Researcher: This site on EthD, the ethyl tert-butyl ether degradation protein from Streptomyces, mixes aromatic and charged helical side chains with neighbouring loops. A binder has to cover the greasy parts while leaving polar groups with partners or access to water.

The target is: MARYLLAVHTRPTPGMESEYHRWYDAFHLNEVLQVPDFVAAERYSLVESDRSPVLGDTSHLAVFTVASDDIGATMSAFRDAQKSMTRPACLDADSVTLSWWRPLTNPVSPAVTGHA

The starting minibinder is: SYKPIAELEENGIKMTVVLRLDPDLNAVGVIIEFKGIVMLVIADSNLSFEEILKEMERSLRIAAKQEGISEKDLEKMLKLLEKVVKEYDKIKNQ

The predicted pose of the binder on its target:
């Protein structure tokens, strides 16, 4: 069983930011996690810095961890599940960008030298 | 993930109150079904009845405009929304 990530960039409808975050955290994450092979989710907001790229209107990221033996089947199941998911007014539907990711490495930690 | 706790149906409009019971996620929602359209309005479950209703009415007006729902049908939805949120409030205070 291989690990994948689904990265979802979205933004709230202007003026509905509190509802958008509450909907995402309280209902939407779990709604997606009911799709087979979805095992975890985390949400992120952009940390602005002098090195941040110029991002469009999408400033919030949800990352779903997926464990699948057949990623093509998992992606199809997700698309089918999306057809029945609620579409709240607080989500700017035109902002949604999805991308699927395969890891190139195992997790890599800092090297430790006994006598550096 | 959520618990259905009240449901009302009038004039072809069905509303289901759902509550998120995770102690870190204080949300109450109303799922609104009408002529194959499904909408969801959400509020902080810790707010007063009046504040929850005010937030949900604002959100419903926006959602209804997005879905092209007539003003006449929206008024029916707003009346039913008040009834279902009152039902939630009664259950919450029992």

Modeller: Every structure and ranking here comes from computation, with no measurement behind it. Initially, the binder's fourth strand lies against target R22, W23, F27 and T86, while its helix meets target M16, E19 and A89. Each step makes substitutions in the parent sequence, the best binder so far, and is compared with it.

Researcher: What does I42L do?

Modeller: It ranks worse. Binder I42, on the fourth strand, rests against target R22, W23 and F27, and its backbone hydrogen-bonds to target E19. Leucine is equally large but branches further from the backbone, so shape may matter, though the variant has no reliable placement to inspect.

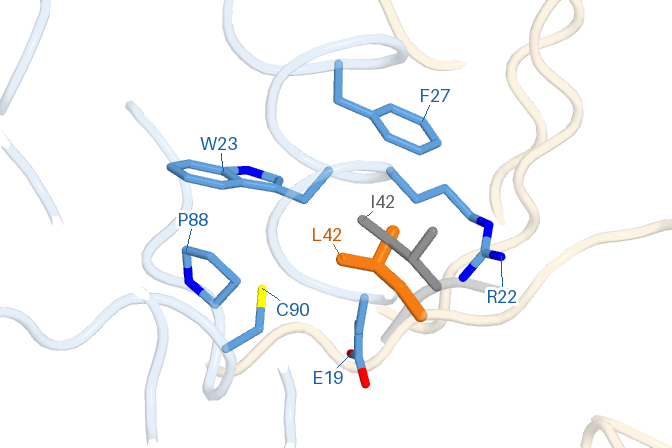
I42L is shown among target E19, R22, W23 and F27, with the old side chain gray, the new one orange and target residues blue. Here and below, any dashes link polar atoms that lie close in one sampled model; the text follows the consensus of the predictions, so the two can differ.

Researcher: And V38Q+I42W+I62L?

Modeller: Worse again, with no dependable model of the complex. In the parent sequence, binder V38 grazes target T86, and helix residue I62 touches target M16 and A89. Tryptophan may crowd position 42, but the three effects cannot be separated.

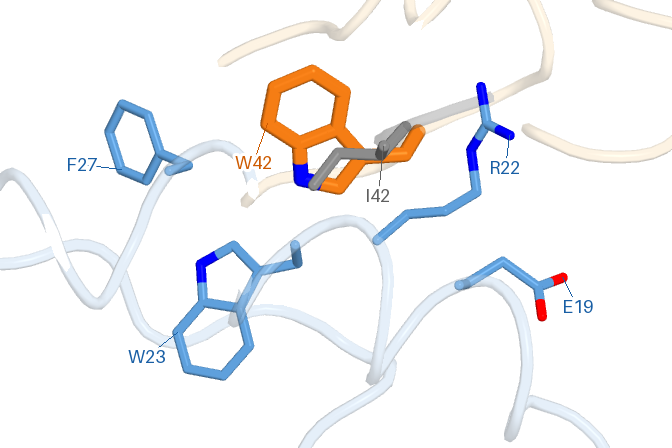
I42W is shown with target E19, R22, W23 and F27.

Researcher: How about V38K+I42V?

Modeller: This ranks better and becomes the parent sequence. On the fourth strand, K38 now rests against target T86. V42 still meets target R22, W23 and F27, though the backbone bond to target E19 is absent from this model. Lysine adds reach and valine keeps isoleucine's beta branching with less bulk; either could help.

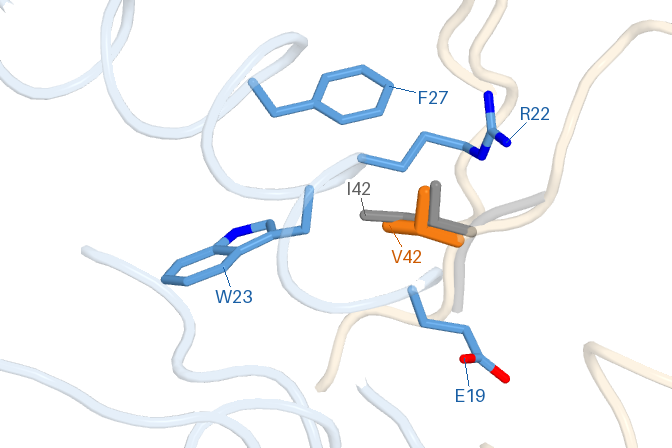
I42V is shown beside target E19, R22, W23 and F27.

Researcher: What comes of Y2W+L40F+V42A?

Modeller: The design ranks far worse and cannot be placed with confidence. Previously, binder Y2 touches target F27 from a loop, L40 touches target T86, and V42 covers the target helix. Alanine may leave a gap, or the larger rings may not fit.

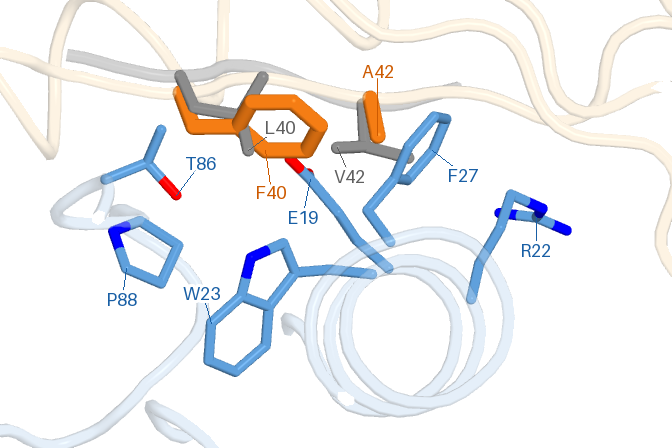
L40F+V42A is shown with target R22, W23, F27, T86 and P88.

Researcher: And L40I?

Modeller: It ranks far better and is carried forward. Where leucine meets only target T86, I40 also reaches target W23, F27 and P88, and forms a backbone-to-backbone hydrogen bond with target R87. Binder K38 gains bonds to the backbones of target S84 and R87, and binder I31 meets target T86. Beta-branched residues favor strands, so isoleucine plausibly settles the fourth strand against the target loop while bridging to the helix.

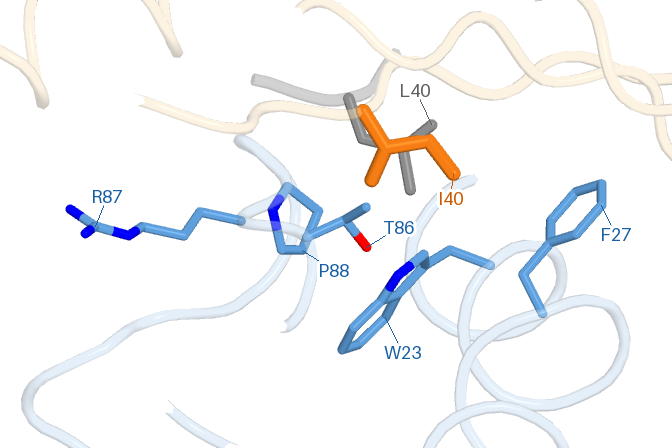
L40I is shown among target W23, F27, T86, R87 and P88.

Researcher: What happens with V42P?

Modeller: The ranking is worse. In the current parent sequence, V42 touches target E19, R22, W23 and F27, with a backbone bond to that glutamate. Proline keeps only the E19 and W23 contacts, and its lack of an amide hydrogen probably costs the bond. Binder S59 also loses its bond to target E19.

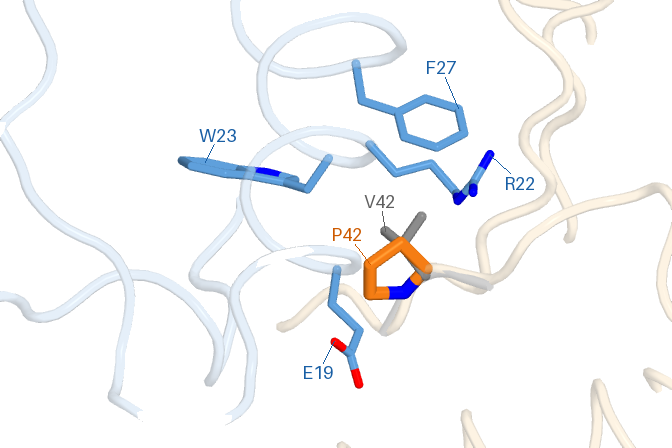
V42P is shown with target E19, R22, W23 and F27.

Researcher: How does I40F+R58W fare?

Modeller: It ranks worse. F40 keeps isoleucine's packing partners, and W58, on the helix, leans on target M16, which arginine only brushes. However, the backbone bond from position 40 to target R87 disappears, as do the bonds from binder V42 and S59 to target E19. Binder E55 also approaches that like-charged glutamate. The added bulk may displace polar partners.

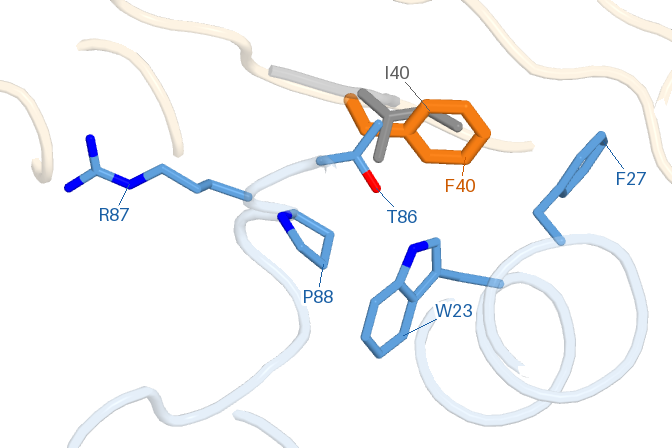
I40F is shown among target W23, F27, T86, R87 and P88.

Researcher: And V42Y+A43Y?

Modeller: That pair comes out far worse, without a trustworthy arrangement of the complex. Binder V42 already fits against the target helix, and its neighbour A43 skims target R22. Two tyrosines probably need more room than this stretch offers.

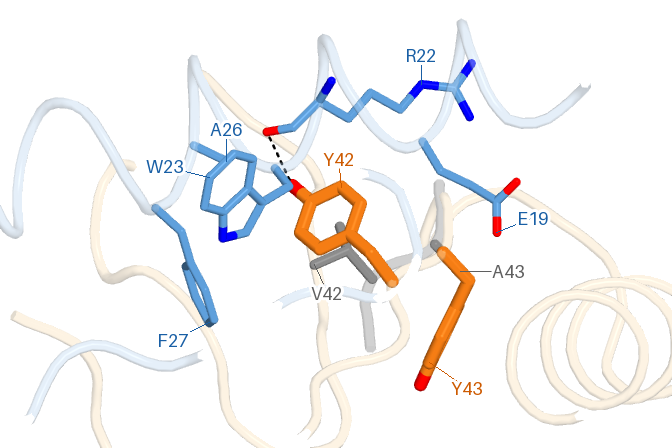
V42Y+A43Y is shown with target E19, R22, W23, A26 and F27.

Researcher: What about M39F+R58V?

Modeller: This step ranks worse. Strand residue 39 goes from a glancing contact to packing against target R87, while position 58 loses its faint contact with target G15 and M16. Binder K38, I40 and A63 lose their links to target S84, W23 and A89, respectively, which may outweigh the gain.

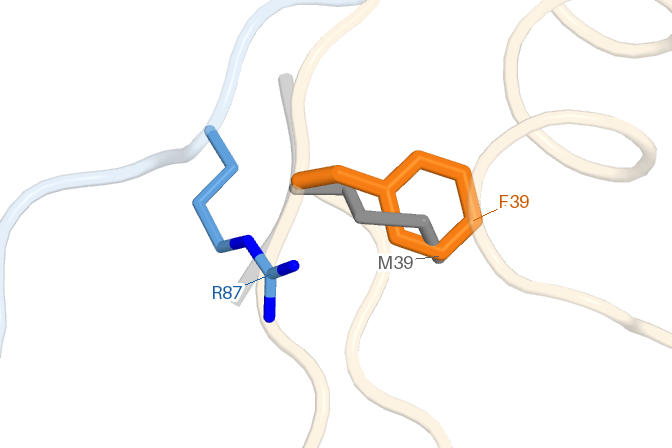
M39F is shown beside target R87.

Researcher: Where does R20V+V28A land?

Modeller: About level, so the parent sequence stays. Binder loop residue 20 still covers target A26 and F27 but loses its bond to the A26 backbone, and binder K38 loses its bond to target S84. Strand position 28 hardly meets target F27 either way. Those bonds seem dispensable here.

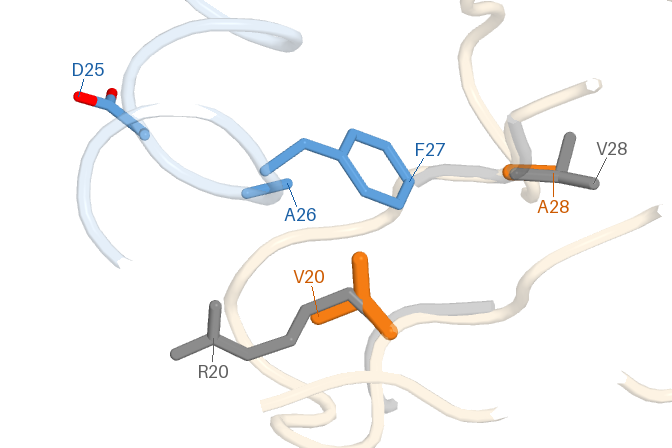
R20V+V28A is shown with target D25, A26 and F27.

Researcher: And L25K+A63L?

Modeller: The ranking is essentially unchanged, and neither is kept. On the binder helix, L63 adds target P88 to alanine's contact with target A89. In the loop, K25 largely gives up leucine's packing against target D25 and A26. Other contacts shift both ways, so gains and losses may cancel.

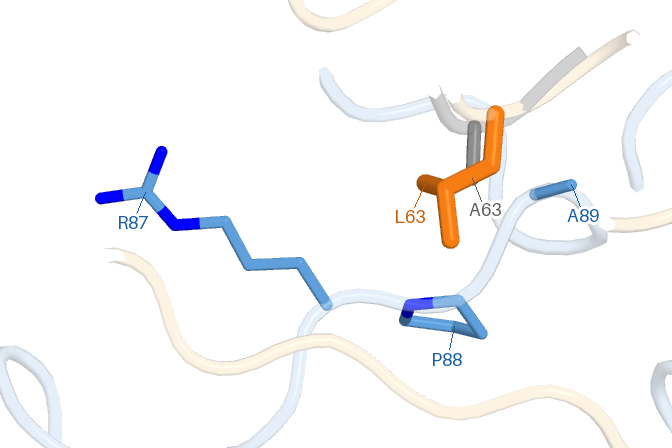
A63L is shown beside target R87, P88 and A89.

Researcher: What does R20P+I62L+Q66R do?

Modeller: It ranks better, and all three enter the parent sequence. On the helix, where glutamine only grazes the target, R66 rests on target A89 and hydrogen-bonds to target T13 and the backbones of A89 and L91. Binder L62 keeps target M16 but releases A89. Binder P20 still covers target A26 and F27, without arginine's bond. This step alone cannot assign the credit.

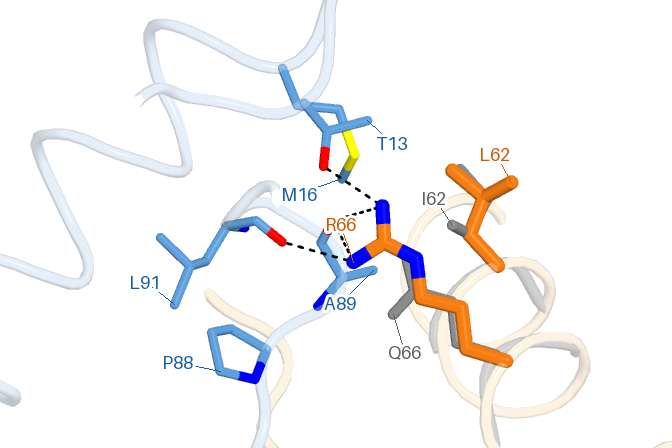
I62L+Q66R is shown with target T13, M16, P88, A89 and L91.

Researcher: How about V28Y+G29Y+M39S?

Modeller: Far worse, with the binder's placement uncertain. Beforehand, third-strand V28 and G29 only brush target F27, as M39 does target T86 and R87. Such light contacts do not explain the drop; the substitutions might disturb the binder's own sheet.

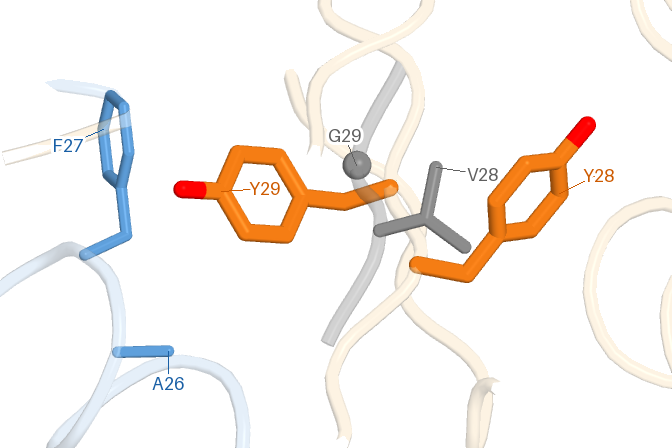
V28Y+G29Y is shown near target A26 and F27.

Researcher: And P20I?

Modeller: Isoleucine ranks worse. It keeps target A26 but loses F27, and binder S1 stops packing against target N30. Proline's ring may hold this loop in a suitable shape.

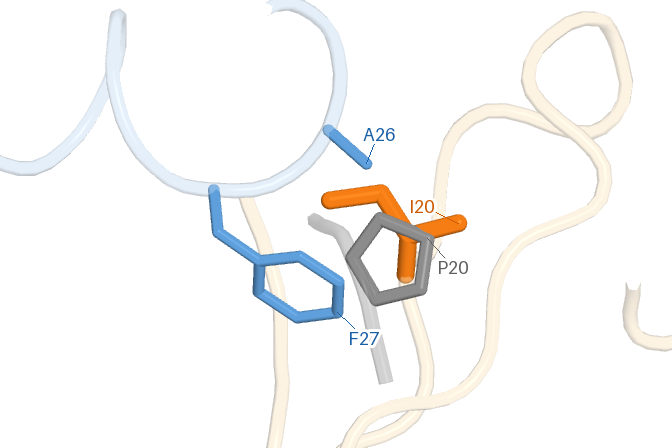
P20I is shown beside target A26 and F27.

Researcher: What follows from L19E+R66Q?

Modeller: It ranks about the same, leaving the parent sequence in place. Binder position 19, on the second strand, skims target F27 either way. Q66 loses arginine's bonds to target T13, A89 and L91. Unless L19E compensates, those bonds contribute little, which suggests the earlier gain owes something to R20P or I62L.

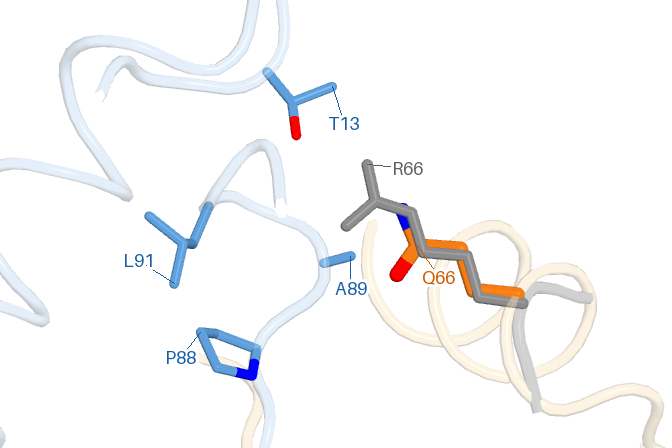
R66Q is shown with target T13, P88, A89 and L91.

Researcher: How does L21R+A27I fare?

Modeller: It ranks far worse. Binder loop position 21 has no lasting target contact in either form. On the third strand, I27 adds target A26 to alanine's contacts with target R22 and F27, yet the backbone bonds from binder N26 to target R22 and binder I40 to target R87 vanish. Isoleucine may wedge the surfaces apart, although L21R could contribute.

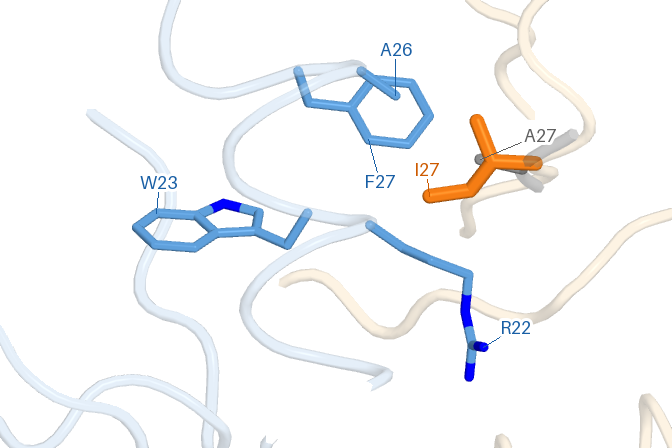
A27I is shown among target R22, W23, A26 and F27.

Researcher: Which design is best overall?

Modeller: The one carrying R20P+V38K+L40I+I42V+I62L+Q66R, which ranks far better than the start and has a confidently predicted interface.

Its sequence is: SYKPIAELEENGIKMTVVLPLDPDLNAVGVIIEFKGIKMIVVADSNLSFEEILKEMERSLRLAAKREGISEKDLEKMLKLLEKVVKEYDKIKNQ

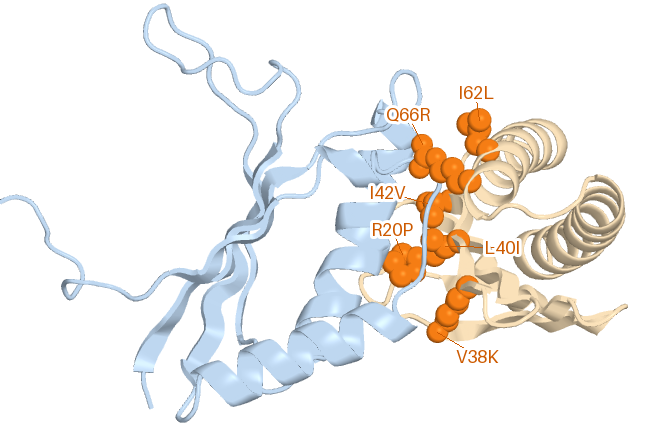
The whole final complex is shown with the target pale blue, the binder pale orange and side chains that differ from the start as orange spheres.

Researcher: So what does this target want from a binder?

Modeller: The predictions favor a strand with compact, beta-branched hydrophobic side chains and an available backbone. Isoleucine at binder position 40 has the clearest support, bridging target W23 and F27 to T86 and P88. Valine suits position 42, against target R22, W23 and F27. Their backbones bond to target R87 and E19, respectively.

Around that core, the predictions favor proline at binder position 20 and probably a small residue at 27. Binder K38, L62 and R66 belong to improved designs, but none is assessed alone, and R66 appears replaceable. The modelled salt bridges from binder D44 and E67 to target R22 and R87 remain unprobed.

They disfavor leucine at 40 and leucine or proline at 42. Aromatic substitutions at 28, 29, 39, 40, 42 and 43 also look best avoided, though that evidence comes from combinations, as does the warning against extra packing that costs the central backbone hydrogen bonds.